How does a small protein grip a greasy helix when the surface around it is studded with charges and exposed backbone? It has to cover hydrocarbon without leaving polar groups stranded. That was the problem posed by this site on protoporphyrinogen IX dehydrogenase [quinone] from Bacteroidota. All the structures and binding effects here are model predictions, and experiments might tell a different story.

The target sequence was: MNKTIIIYATVDGQTQKISQAIAQTLKSERCIVDLVRIDQLQESQVAHYDKIIVASSIRYGKHNKQIIDFINRNTPLLNTKKTAFVSVNLVARKVEKSSATTNPYVVKFIRKIAWKPTVIQVFAGRIDYKLYSLGDRLIIKLIMFITKGPMRSKEPIEYTNWDEVRQFSRDFAQL

The starting binder, a 76-residue minibinder, was: QSPFYLFAKIAVDMNLIDEDEFEEAVEALEENDDEVAAELAAMGEDGRIFYRLLKESDDMSAEEFLRRFEELRRRQ

Each new design was made from the best one so far, the working design, and compared with it.

## Design 1: D20Q

Binder D20, in helix 2, formed a salt bridge with target K97. With D20Q, computed binding stayed about level. Glutamine only grazed the lysine, so the bridge seemed dispensable, perhaps because binder D18 and E21 also paired with K97. The change was not kept.

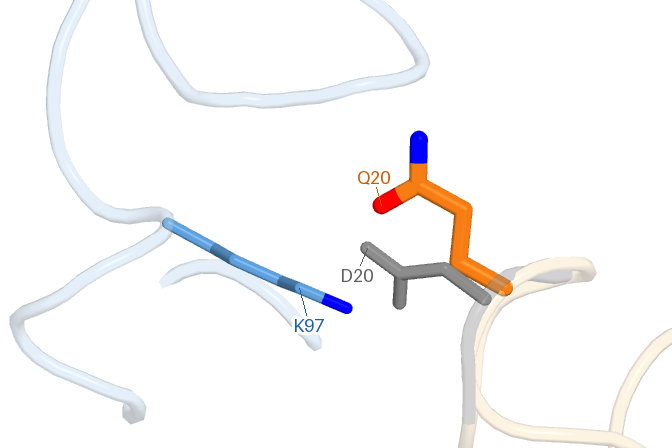
D20Q near target K97, with the old side chain gray, the new one orange and target residues blue. Each close-up shows one of several predicted models, with close polar atoms joined by dashes; the discussion ignores those that don't recur across predictions.

## Design 2: I17L

I17, in the binder loop after helix 1, rested against target I143. I17L was predicted to bind worse and was dropped. Leucine still reached I143, and its backbone gained a hydrogen bond to target Y105, so the contacts did not explain the loss.

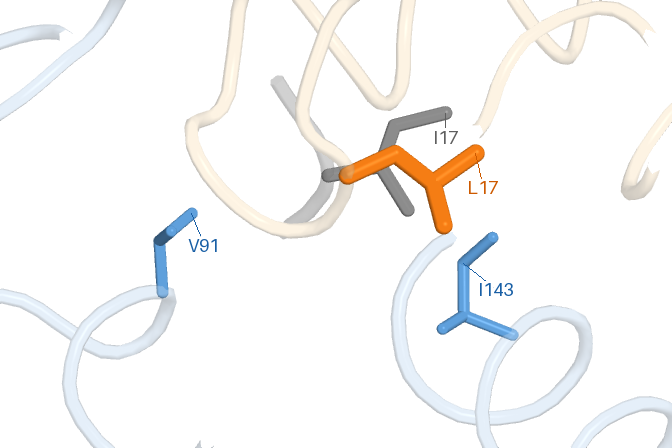
I17L with target V91 and I143.

## Design 3: L66N

In binder helix 4, L66 lay against G135 and I139 of the target's greasy helix. The modelled interface improved with L66N, which became the working design. Asparagine hydrogen-bonded to target S133 and to both the side chain and backbone of D136. This end of the helix offered polar partners, which an amide could probably satisfy where leucine could not.

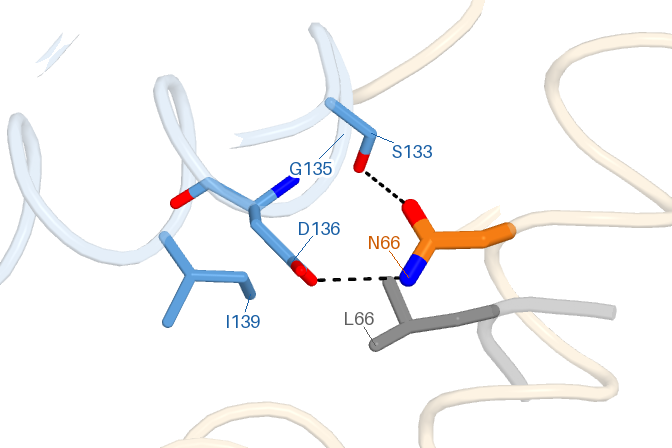
L66N with target S133, G135, D136 and I139.

## Design 4: D18E

Binder loop residue D18 touched target P104 and made a salt bridge with K97. D18E was strongly disfavored by the calculation and was discarded. No reliable bound arrangement emerged, leaving no contacts to interpret. Since the charge was unchanged, the loop may have depended on aspartate's short reach.

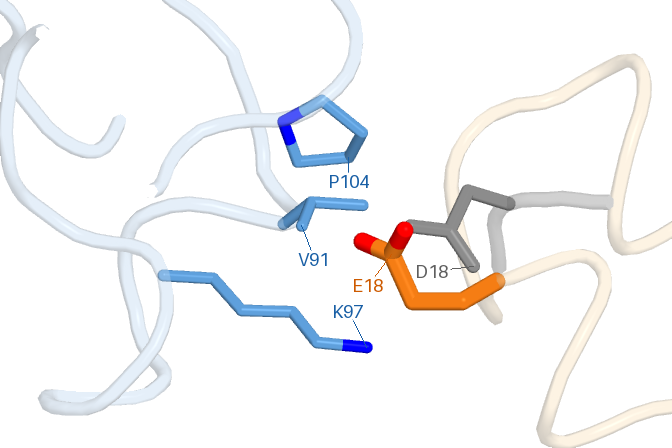
D18E with target V91, K97 and P104.

## Design 5: M43I+F50L

M43, in binder helix 2, contacted target L138 and K141, while F50, in helix 3, covered G135, L138 and I139. Computed binding went down with M43I+F50L, and neither change was kept. Each new side chain reached only L138. Thinner coverage of the helix was a plausible cause, though the two effects could not be separated.

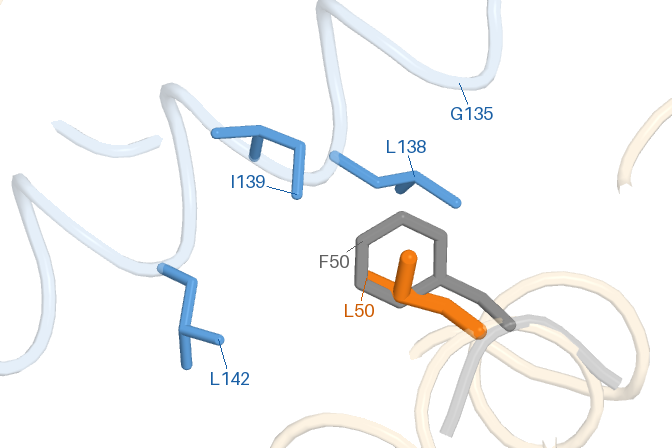
F50L with target G135, L138, I139 and L142.

## Design 6: N15D

N15, in the binder loop, touched target I58 and Y60 and hydrogen-bonded to Y105 and the Y60 backbone. N15D was predicted to be advantageous and was carried forward. Aspartate gave up the Y105 bond but contacted R59 and bonded to the backbone of both Y60 and G61. A compact carboxylate likely suited this target loop, with its backbone NH groups and nearby arginine.

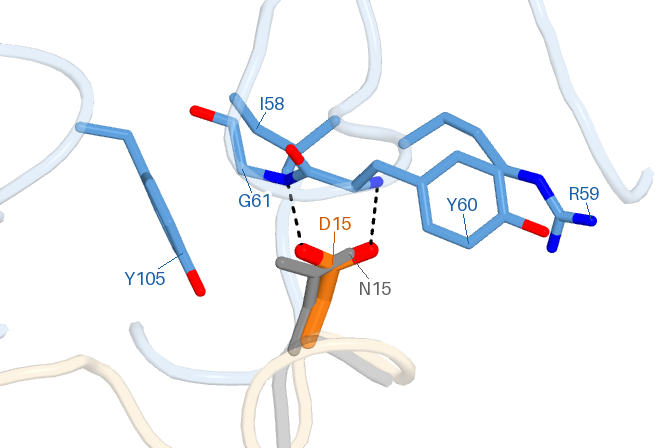
N15D with target I58, R59, Y60, G61 and Y105.

## Design 7: A62K

Binder A62, in helix 4, had no lasting contact with the target. The calculation favored A62K, so it joined the working design. Lysine reached target D136 and formed a salt bridge, and binder D13 gained contact with target Y60. The benefit probably came from giving an idle position the length and charge to meet an acid.

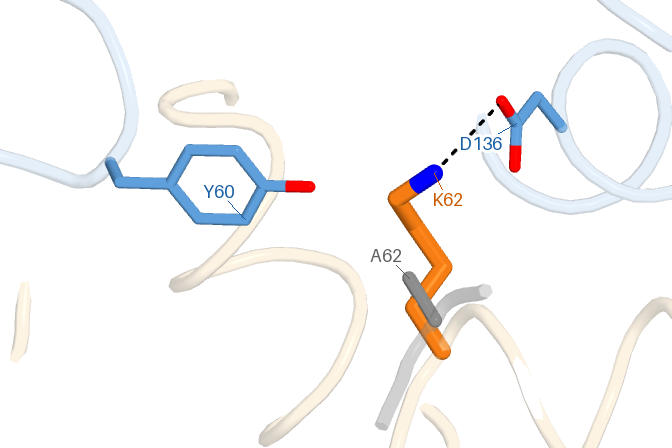
A62K with target Y60 and D136.

## Design 8: M14L+D15E

M14, at the end of binder helix 1, nestled among target Y132, D136, I139 and I140, and D15 held the target loop from I58 to G61. With M14L+D15E the modelled interface deteriorated sharply, and the pair was dropped. Leucine lost I140, while glutamate traded the Y60 and G61 bonds for bonds to target L90, V91 and R93. Several helix 2 contacts also vanished, suggesting that one or both changes had shifted the binder.

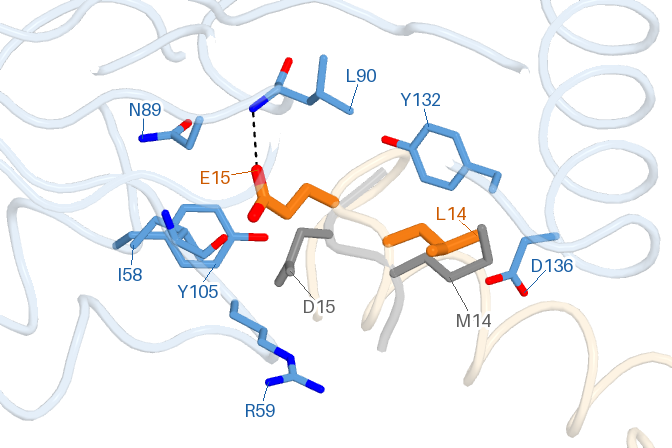
M14L+D15E with target I58, R59, N89, L90, Y105, Y132 and D136.

## Design 9: D18Q+A25L

Binder D18 still touched target P104 and paired with K97, while A25, in helix 2, just brushed target I146. D18Q+A25L was predicted to bind much worse and was set aside. Glutamine kept P104 and bonded to target Y105 but lost the salt bridge, and leucine met target I143. As with D18E, removing the aspartate may have unsettled the loop, although the added bulk at 25 could also have been responsible.

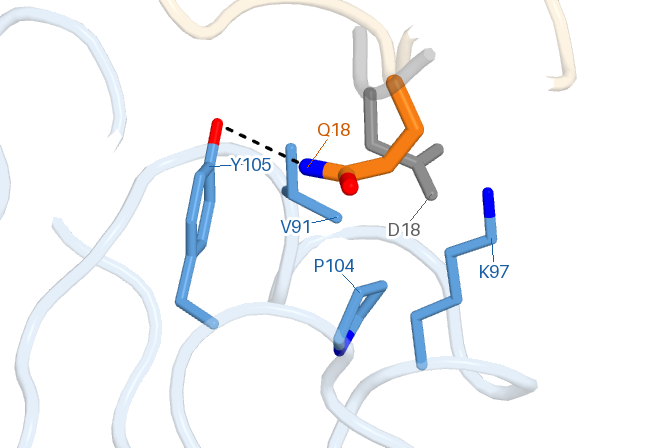
D18Q with target V91, K97, P104 and Y105.

## Design 10: E39F

In binder helix 2, E39 lay beside target M151. E39F was predicted to be tolerated, without a clear gain, so glutamate stayed. The ring spread across target K141, L142, F145 and M151, but binder V36 lost F145 and L40 lost L142. It may simply have taken over surface that its neighbors already covered.

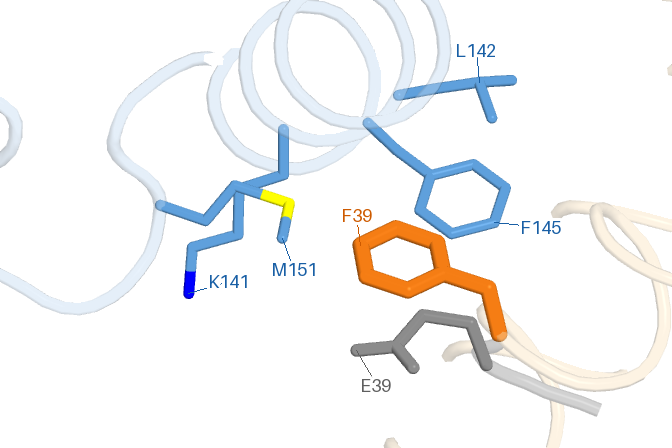
E39F with target K141, L142, F145 and M151.

## Design 11: A28Y+M43E

Along binder helix 2, A28 touched target I146, and M43 lay against L138 and K141. Computed binding went up with A28Y+M43E, and both entered the working design. Tyrosine covered target F145 and I146 and hydrogen-bonded to K148. Glutamate preserved methionine's contacts and added a salt bridge to K141. Both offered carbon to the greasy surface and a polar tip to a lysine, a likely advantage, though neither was tested alone. Binder D15 also moved from target Y60 toward N89 and L90.

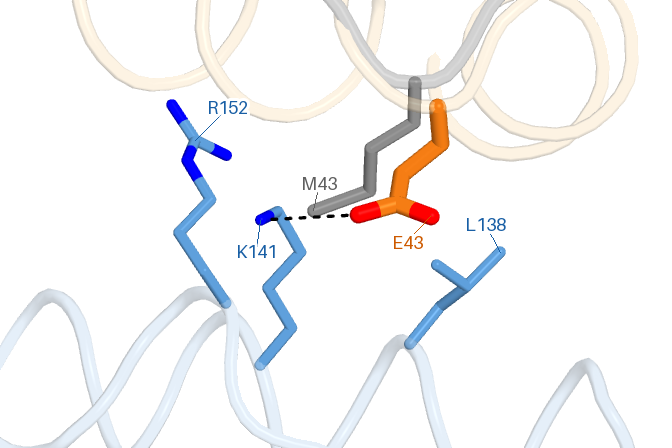
M43E with target L138, K141 and R152.

## Design 12: M14G

Binder M14 remained tucked among target Y132, D136, I139 and I140. M14G was predicted to be severely damaging and was not retained. Glycine made no steady contact there. Removing the side chain presumably left a hollow in the interface, and glycine's flexibility may have loosened the helix end as well.

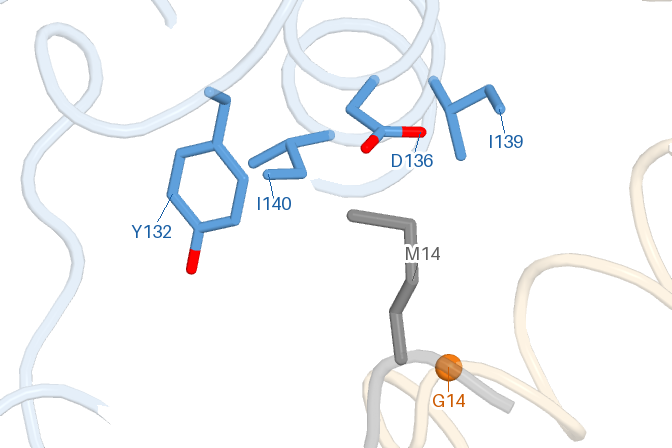
M14G with target Y132, D136, I139 and I140.

## Design 13: I17L+Y28M

By now binder I17 only skimmed target V91, K94, Y105 and I143, while Y28 engaged F145, I146 and K148. I17L+Y28M left computed binding essentially unchanged, and the working design stood. Leucine settled against I143, and methionine kept only I146. Either the changes offset each other or neither mattered much here, a reason for caution in crediting tyrosine with the earlier gain.

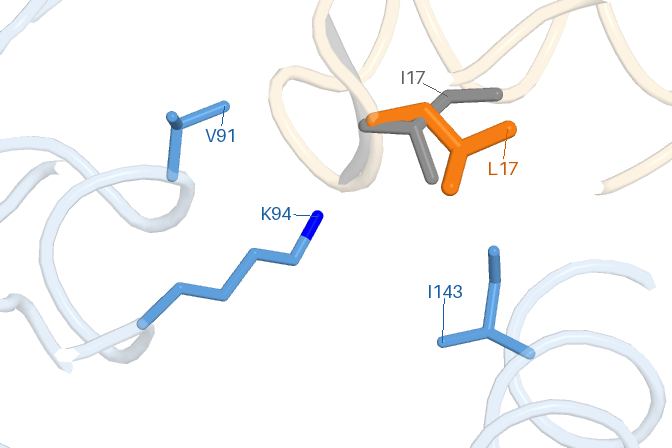
I17L with target V91, K94 and I143.

## Design 14: A11S

A11, in binder helix 1, sat against target I143. The calculation was indifferent to A11S, and alanine was retained. Serine held the same contact, probably because it was nearly as small, and its hydroxyl found no target partner.

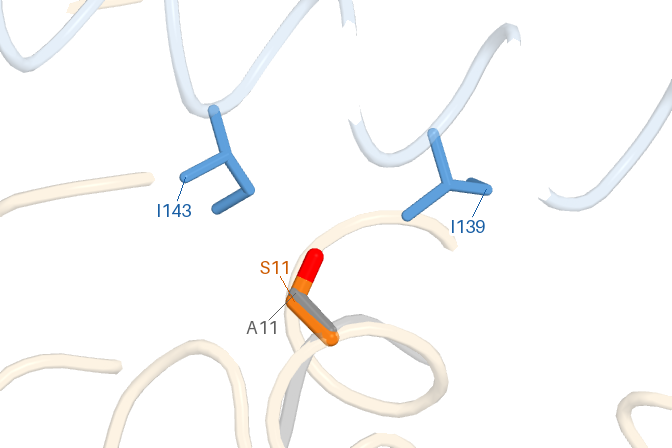
A11S with target I139 and I143.

## Design 15: D15W

Binder D15 now touched target I58 and N89 and hydrogen-bonded to Y105 and the backbone of L90 and V91. Computed binding fell steeply with D15W, which was discarded. Tryptophan lay against target I58, Y60, G61 and Y105 with none of those bonds, and binder M14 lost Y132 and I140. The large ring apparently both removed a polar anchor and displaced its neighbor.

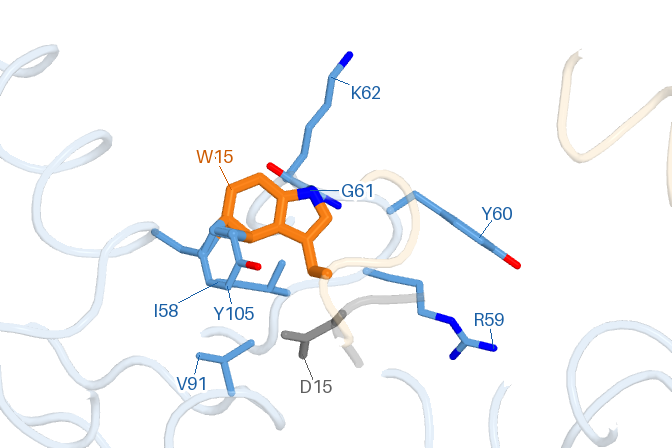
D15W with target I58, R59, Y60, G61, K62, V91 and Y105.

## Design 16: I10A+D13E

In binder helix 1, I10 leaned on target I139, and D13 touched target Y60, with a hydrogen bond between their backbones. I10A+D13E was disfavored by the calculation and was not kept. Both new residues hardly reached those partners, and the backbone bond disappeared. Either loss could have accounted for the decline.

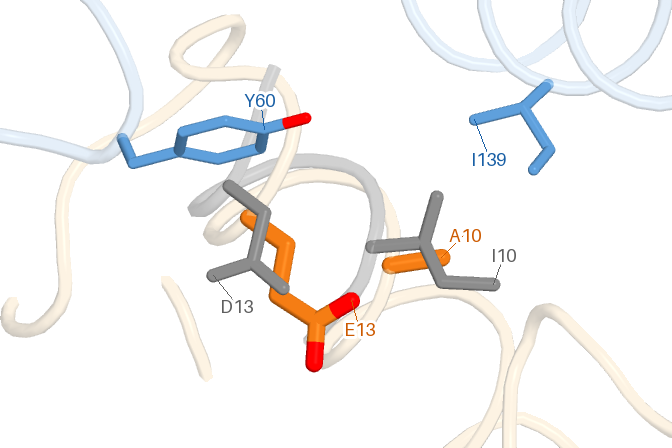
I10A+D13E with target Y60 and I139.

## The resulting binder

The best overall was design 11, carrying N15D+A28Y+M43E+A62K+L66N. It was predicted to bind far better than the start, with a confidently modelled interface.

Its sequence was: QSPFYLFAKIAVDMDLIDEDEFEEAVEYLEENDDEVAAELAAEGEDGRIFYRLLKESDDMSKEEFNRRFEELRRRQ

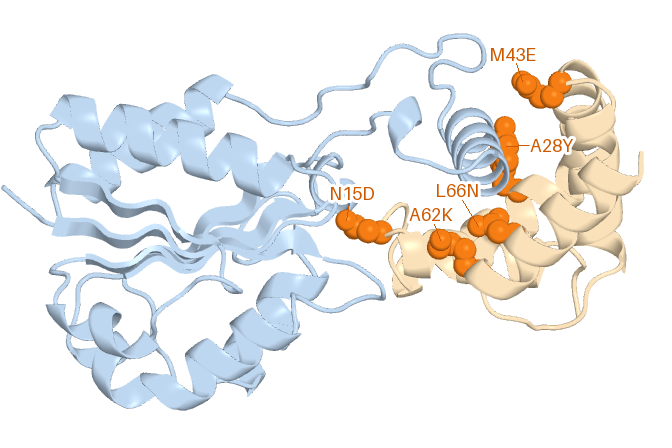
The whole final complex, with the target pale blue, the binder pale orange and side chains that differ from the start as orange spheres.

So what did this target want? The predictions favored a hydrophobic cover over its helix from L134 to I146, supplied by binder F7, I10, M14, L16, F50 and F69, with a long, flexible side chain at 14 and room for a small one at 11. In the binder loop they favored short acids, with D15 bonding to target backbone and D18 pairing with target K97.

Around the rim, the predictions favored matched polar partners: binder N66 and K62 for target D136 and, as a pair, E43 and Y28 for target K141 and K148. They argued against emptying position 14, putting a bulky ring at 15 or lengthening the acid at 18, and less certainly against trimming 10 or 50. Extra hydrophobic bulk at 39, where the surface was already covered, brought no computed benefit.